The starting design is a 63-residue, three-helix minibinder that lays its first two helices against a helix-turn-helix transcriptional regulator from Tannerella forsythia. All structures and binding outcomes here are computational predictions, and none has been measured.

Target sequence: MSTINERIKIIVDKFANGKNTELARLLSTSEANIRNYTGNVMPKFDFLSKIATSFDISPEWLLTGKGNMLREQTEQTESSSTQIDITPSQMLEEIKALSVKIGHLEAENKILREQVKNKRQYNPYPSVAESELKYR

Starting binder: MSEEELYRRMWLLFRRLAGYDPRFYRNFWPIMYDFLDRIDESASPEETLRRLARYLRRLRRSQ

Co-folded model of the target and the binder:
Amino acid sequence: MSTINERIKIIVDKFANGKNTELARLLSTSEANIRNYTGNVMPKFDFLSKIATSFDISPEWLLTGKGNMLREQTEQTESSSTQIDITPSQMLEEIKALSVKIGHLEAENKILREQVKNKRQYNPYPSVAESELKYR
Amino acid sequence: MSEEELYRRMWLLFRRLAGYDPRFYRNFWPIMYDFLDRIDESASPEETLRRLARYLRRLRRSQ
């Protein structure tokens, strides 16, 4: 039942000998940020990404508190790294192309496209989101 | 919902839809960071999760 802040404190203890200033140095951030994130301030996602990748922390443990702290114990695919040679931007472009293909499955696209265009220019409230979730 | 719960659910969703595929598991952080950077800050946590689920399902099917 640990909080995310308590789990970050465990990381400070394990990798920085309990010293917030040392972890701040390792992550190129301020000691005040570390103190806040080990206290009760919700860490920003870029900080979570940085701390997890720097020490190979399992996303499951860091974000849910379950499983092992270290990533190598939660999966065995890192030695097969050649399977993924697509960058995140390329994955997003591929999804955009696939969304176009799915669009001619039903008249659903026509409805969604009208709402998306109107929302973008005339509606300050995002209403398109729920329509997109029903793309099947 | 809180940001902590949002990020926890994003991980659980990623794990269920893409995480056991080696092509995506090792890229969780950069994929989520890039995805979040593209989402309008006015989007609700529920909307963010819906867009993520659709995104991940399409990635799974594109292989």

On binder helix 1, Glu3, Glu4 and Tyr7 gather around target Met42, and Glu4 hydrogen-bonds to the backbone of target Ile4. Binder Arg8 and Trp11 cover the stretch around target Leu63, while Arg15 forms a salt bridge with target Glu60. On helix 2, Trp29 lies across a largely hydrophobic surface that includes target Phe45, Leu48, Pro59 and Leu63, flanked by binder Phe28, Met32 and Leu36.

Each mutant is made from, and compared with, the best design so far, called the baseline. All substitutions are in the binder.

## Mutant 1

Q: Classify the predicted effect on binding of arginine 57 to lysine with serine 62 to valine: increased, decreased or unchanged.

A: Essentially unchanged, so the baseline stays. Position 57, on helix 3, makes no lasting target contact with either side chain. Val62 meets target Glu94, and in a shifted pose binder Arg26 pairs with target Glu75, but these additions bring no clear benefit.

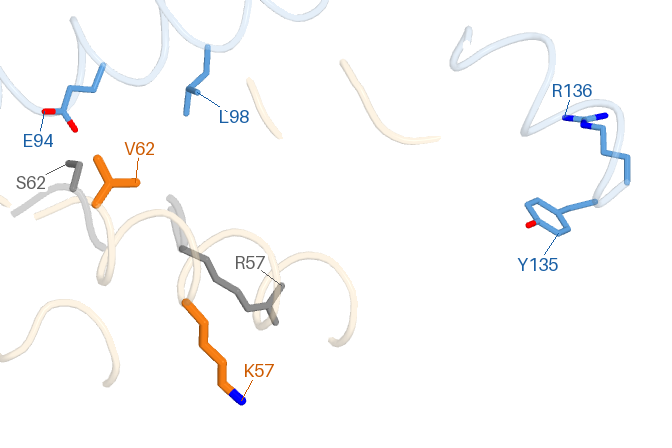
Serine 62 to valine and arginine 57 to lysine, with old side chains gray, new ones orange, and target residues including Glu94 and Leu98 blue. In every panel, a dashed line is a polar contact in that particular model; the discussion ignores those that don't recur across predictions.

## Mutant 2

Q: Comment on whether glutamate 3 to glutamine, aspartate 21 to serine and proline 22 to arginine together favour or disfavour predicted binding.

A: They do neither, and are dropped. Gln3 rests on target Met42 as the glutamate does. The pose shifts, but Ser21 and Arg22, where the loop enters helix 2, only graze the area around target Glu75.

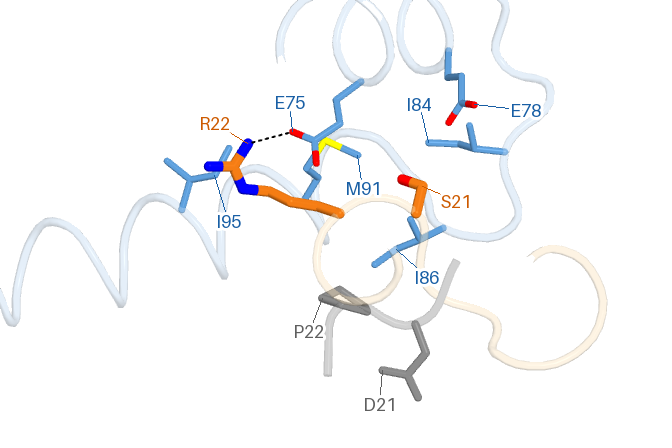
Proline 22 to arginine and aspartate 21 to serine near target Glu75, Ile84 and Ile86, with the old binder overlaid on the new pose.

## Mutant 3

Q: Claim: arginine 8 to phenylalanine, tryptophan 11 to asparagine and tryptophan 29 to isoleucine make a better predicted binder than the baseline. Agree or disagree?

A: Disagree; it is predicted to bind far worse, and cannot be placed reliably. Smaller side chains replace both tryptophans that cover target Pro59 and Leu63, and the arginine beside target Thr64 goes too. Lost hydrophobic burial is a likely cause, though no single substitution is isolated.

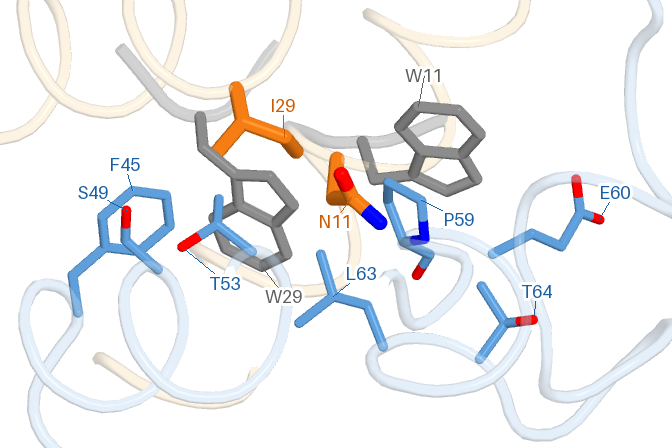
Tryptophan 29 to isoleucine and tryptophan 11 to asparagine, overlaid on the earlier pose near target Phe45, Pro59 and Leu63.

## Mutant 4

Q: If tryptophan 11 to tyrosine, proline 22 to arginine and tyrosine 33 to glycine go into the binder, is the modelled complex more or less stable?

A: More stable, and all three enter the baseline. Tyr11 keeps an aromatic ring against target Pro59, Glu60 and Leu63, and also reaches Thr64. Arg22 gains a hydrogen bond to target Thr82, while Gly33 gives up the tyrosine's contact with target Asp46. The pose shifts, adding a salt bridge from binder Arg26 to target Glu75. The credit belongs to the combination.

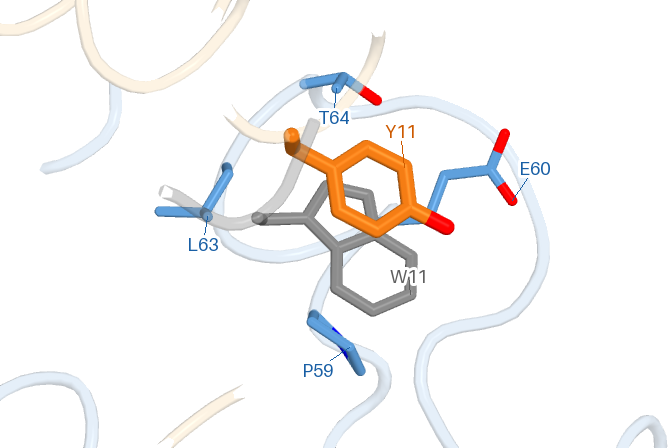
Tryptophan 11 to tyrosine beside target Pro59, Glu60, Leu63 and Thr64.

## Mutant 5

Q: Classify predicted binding after glutamate 3 to glutamine and tyrosine 25 to tryptophan as increased, decreased or unchanged.

A: Greatly increased, making this the baseline. The contacts do not explain the gain. Gln3 still lies on target Met42, Trp25 on helix 2 merely brushes target Arg71 as the tyrosine does, and binder Arg26 loses its salt bridge.

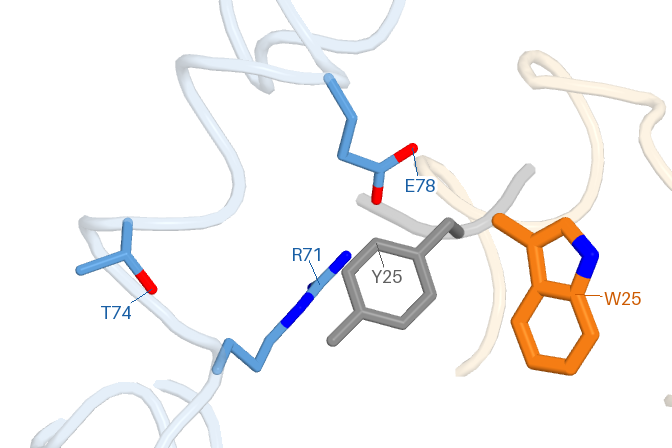
Tyrosine 25 to tryptophan near target Arg71, Thr74 and Glu78.

## Mutant 6

Q: Does aspartate 21 to serine with glutamate 41 to proline favour or disfavour predicted binding?

A: The pair disfavours it and is discarded. Neither loop position holds the target before or after, but binder Arg22 loses its packing against target Thr82. An indirect effect through loop shape is possible.

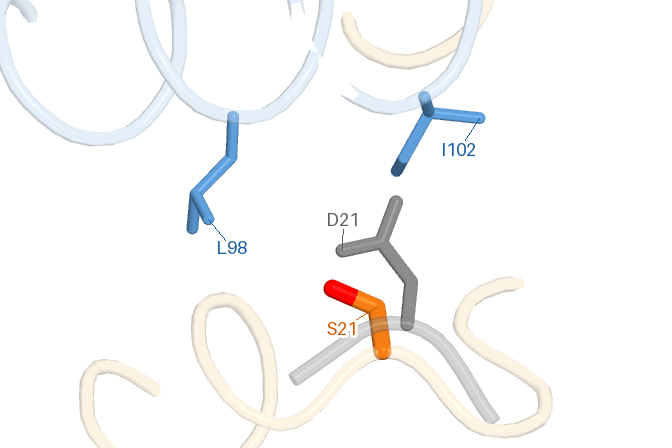
Aspartate 21 to serine with target Leu98 and Ile102, the old binder overlaid on the new pose.

## Mutant 7

Q: Claim: methionine 32 to leucine with glutamate 41 to proline improves predicted binding. Agree or disagree?

A: Disagree; it is about equal, and the baseline stands. Leucine, another medium-sized hydrophobic residue, takes over methionine's contact with target Phe45. Position 41 remains outside the interface.

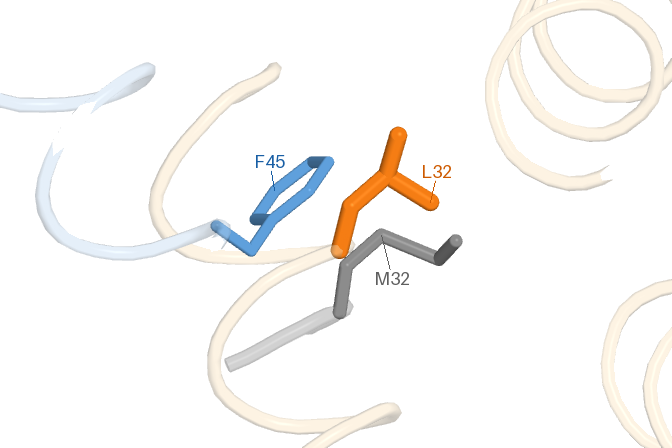
Methionine 32 to leucine against target Phe45.

## Mutant 8

Q: With glutamate 4 to threonine, tyrosine 11 to lysine and aspartate 34 to glutamate, is the modelled complex more or less stable?

A: Far less stable, with no dependable pose. In the baseline, Glu4 bonds to the backbone of target Ile4 and pairs with target Arg7, Tyr11 covers target Pro59 and Leu63, and Asp34 hydrogen-bonds to target Ser99. Threonine lacks glutamate's reach and charge, and lysine brings a charge to a largely nonpolar patch, so several losses may contribute.

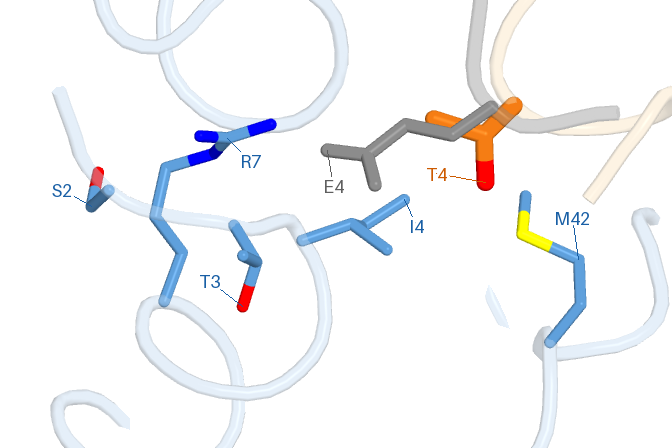
Glutamate 4 to threonine, overlaid on the earlier pose near target Ile4, Arg7 and Met42.

## Mutant 9

Q: Classify the computed effect on binding of isoleucine 39 to valine with serine 62 to alanine: increased, decreased or unchanged.

A: About unchanged, and neither is kept. Loop position 39 has no regular target partner in either form. Ser62's backbone hydrogen bond with target Lys101 disappears, which suggests that it contributes little.

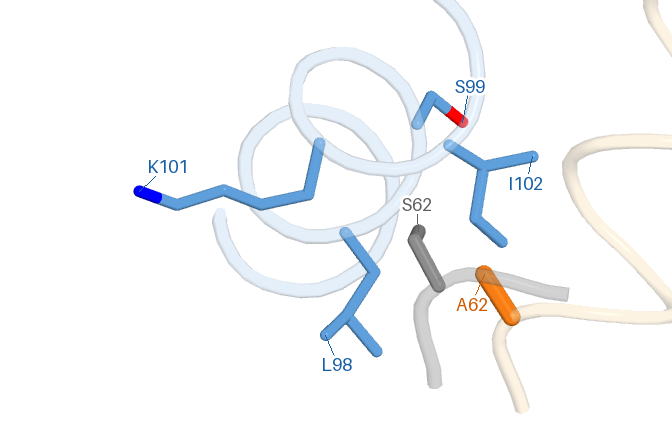
Serine 62 to alanine near target Leu98, Lys101 and Ile102.

## Mutant 10

Q: Comment on whether leucine 17 to isoleucine, glutamate 41 to proline and leucine 59 to valine favour or disfavour predicted binding.

A: Together they disfavour it. Positions 17 and 41 stay off the interface, while the shorter Val59 on helix 3 loses target Leu98. As the pose shifts, binder Arg22, Trp29 and Asp34 part from target Thr82, Leu63 and Ser99, respectively, so the cost may be spread widely.

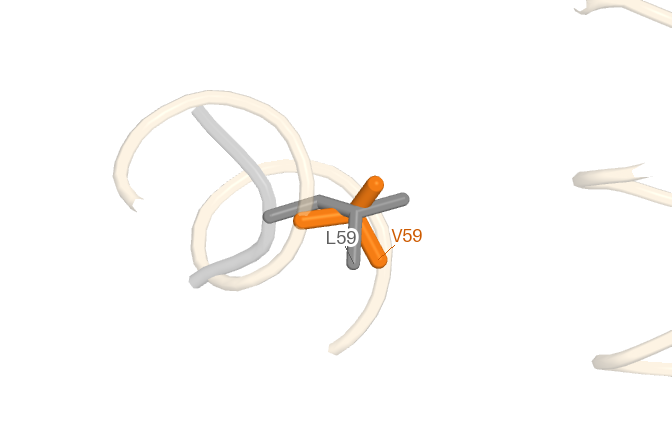
Leucine 59 to valine, with the old binder overlaid on the new pose and no target residue near enough to draw.

## Mutant 11

Q: Claim: methionine 32 to leucine with proline 45 to glycine gives a better predicted binder. Agree or disagree?

A: Disagree; it roughly matches the baseline, which stays. Leu32 again sits against target Phe45, and binder position 45, on helix 3, remains unengaged. The pose shifts and binder Arg22 loses its packing on target Thr82, apparently a dispensable contact.

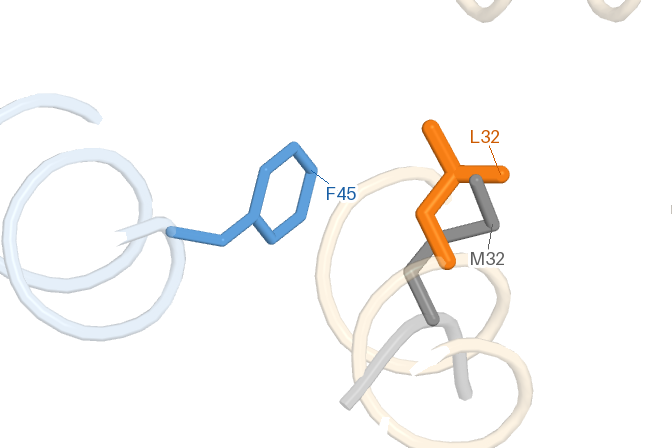
Methionine 32 to leucine beside target Phe45.

## Mutant 12

Q: If the binder takes tryptophan 29 to leucine and tyrosine 55 to asparagine, is the modelled complex more or less stable?

A: Far less stable, and its arrangement is uncertain. Leucine probably cannot span the surface that tryptophan covers between target Phe45 and Leu63. Tyr55's ring against target Ile102 also goes, so the cause is not isolated, although mutant 3 likewise points to Trp29.

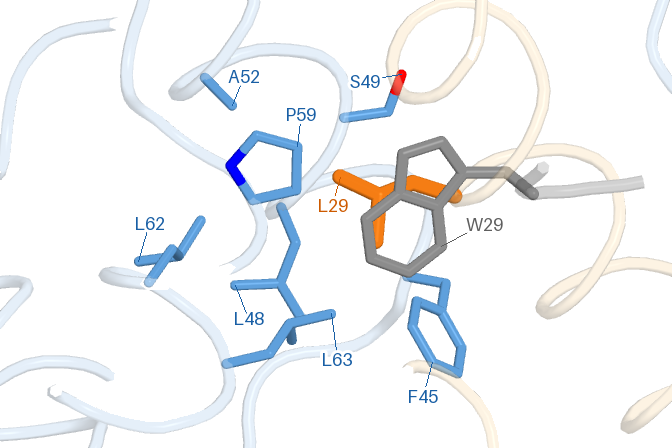
Tryptophan 29 to leucine among target Phe45, Leu48, Pro59 and Leu63.

## Mutant 13

Q: Classify predicted binding after phenylalanine 24 to methionine and glutamate 41 to proline as increased, decreased or unchanged.

A: Increased, and both join the baseline. Neither position 24, on helix 2, nor position 41 holds the target before or after. The pose shifts, bringing binder Tyr20 onto target Glu94, while binder Arg22, Asp34 and Leu59 lose contacts. This exchange does not clearly explain the gain. Pro41 also occurs in neutral and poorer mutants, so Met24 or the pairing may matter.

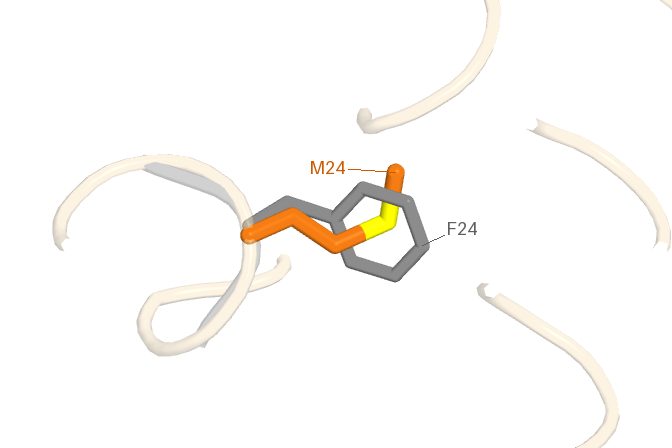
Phenylalanine 24 to methionine, with the old binder overlaid on the new pose and no target residue within drawing range.

## Mutant 14

Q: Do tyrosine 11 to lysine, tyrosine 20 to arginine and arginine 22 to valine favour or disfavour predicted binding?

A: They strongly disfavour it, leaving no trustworthy pose. Arg22 has no lasting contact to lose, but Tyr20 meets target Glu94 and Tyr11 covers the patch around target Leu63. Lys11 is shared with mutant 8, which suggests that it substitutes poorly for a ring.

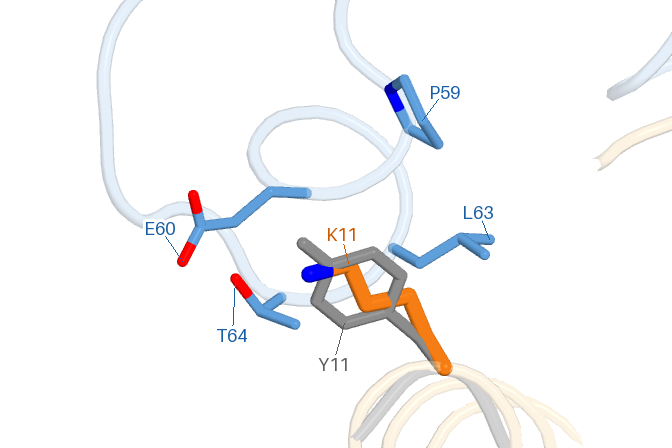
Tyrosine 11 to lysine, overlaid on the earlier pose near target Pro59, Glu60, Leu63 and Thr64.

## Mutant 15

Q: Claim: glutamine 3 to histidine, tyrosine 7 to arginine and arginine 22 to alanine improve predicted binding. Agree or disagree?

A: Disagree; predicted binding is far worse, and no convincing placement emerges. In the baseline, Gln3 touches target Met42 and Tyr7 nestles among target Met42, Phe45 and Leu48. Arginine's charge plausibly suits this oily cluster badly, although the other substitutions may contribute.

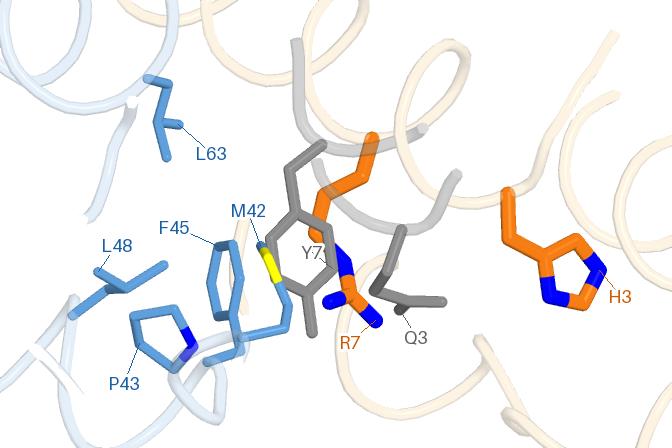
Tyrosine 7 to arginine and glutamine 3 to histidine, overlaid on the earlier pose near target Met42, Phe45 and Leu48.

## Mutant 16

Q: With glutamate 4 to aspartate and leucine 36 to phenylalanine, is the modelled complex more or less stable?

A: Far less stable, and differently arranged. Asp4 keeps the salt bridge to target Arg7 but loses the backbone hydrogen bond and the packing on target Ile4 and Met42. Phe36 still meets target Phe45. Aspartate's shorter reach, phenylalanine's bulk or both may be responsible.

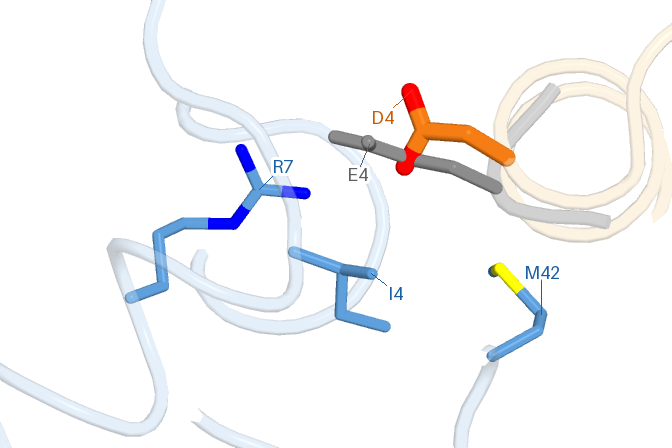
Glutamate 4 to aspartate near target Ile4, Arg7 and Met42, with the old binder overlaid on the new pose.

## Mutant 17

Q: Classify predicted binding after aspartate 21 to asparagine, arginine 22 to glutamate and methionine 32 to isoleucine as increased, decreased or unchanged.

A: Greatly decreased. In a shifted pose, Asn21 stays unengaged and Glu22 gains a salt bridge with target Arg71, but Ile32 meets target Met91 instead of Phe45. Since leucine is tolerated here, isoleucine's branching near the backbone may be unsuitable, though the charge reversal at position 22 could also move the binder.

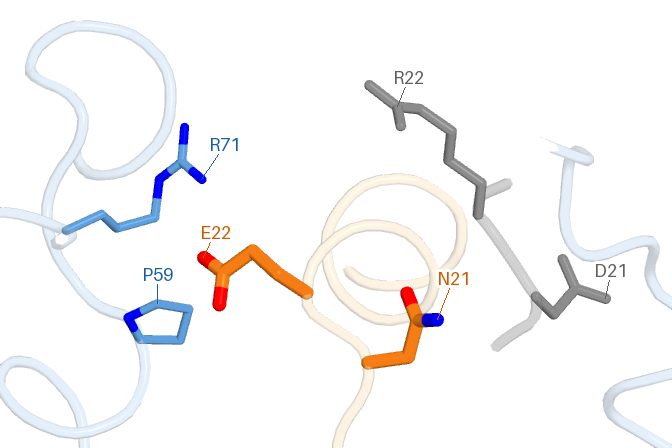
Arginine 22 to glutamate and aspartate 21 to asparagine near target Pro59 and Arg71, with the old binder overlaid on the new pose.

## Mutant 18

Q: Comment on whether tyrosine 7 to glutamate with arginine 15 to isoleucine favours or disfavours predicted binding.

A: It strongly disfavours it. The binder sits differently, with Glu7 only skimming target Lys44 and Phe45 in place of tyrosine's hydrophobic packing. Ile15 touches target Thr64 but cannot replace the salt bridge to target Glu60. Either loss could matter.

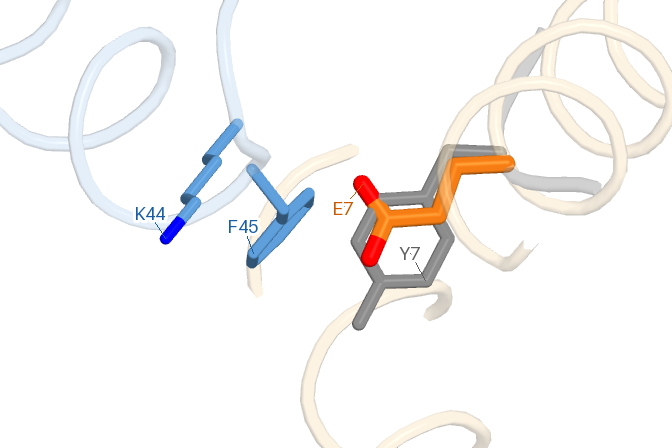
Tyrosine 7 to glutamate near target Lys44 and Phe45, with the old binder overlaid on the new pose.

## What the target wants

The best design is mutant 13, predicted to bind far better than the start. It carries Tyr11, Arg22 and Gly33 from mutant 4, Gln3 and Trp25 from mutant 5, and its own Met24 and Pro41.

Final binder: MSQEELYRRMYLLFRRLAGYDRRMWRNFWPIMGDFLDRIDPSASPEETLRRLARYLRRLRRSQ

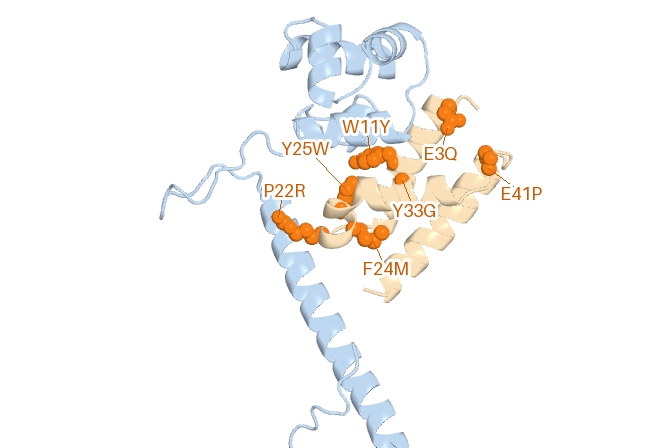
The final complex, with the target pale blue, the binder pale orange and side chains that differ from the start as orange spheres.

The predictions favour an aromatic core on binder helices 1 and 2. Tyr7 lies against target Met42, Phe45 and Leu48, while Phe28 and a tyrosine or tryptophan at position 11 cover target Pro59 and Leu63. Binder Trp29 spans both patches. Methionine or leucine at binder position 32, with Leu36, completes the packing around target Phe45.

At the edges, the favoured designs keep binder Glu4, long enough to reach both the backbone of target Ile4 and target Arg7, and binder Arg15 opposite target Glu60. Outlying contacts from binder positions 22, 26, 34 and 62 are a poor guide to predicted binding.

The predictions argue against charges at binder positions 7 and 11, smaller side chains at 4 and 29, and possibly isoleucine at 32. Each warning is inferred from mutants carrying several substitutions.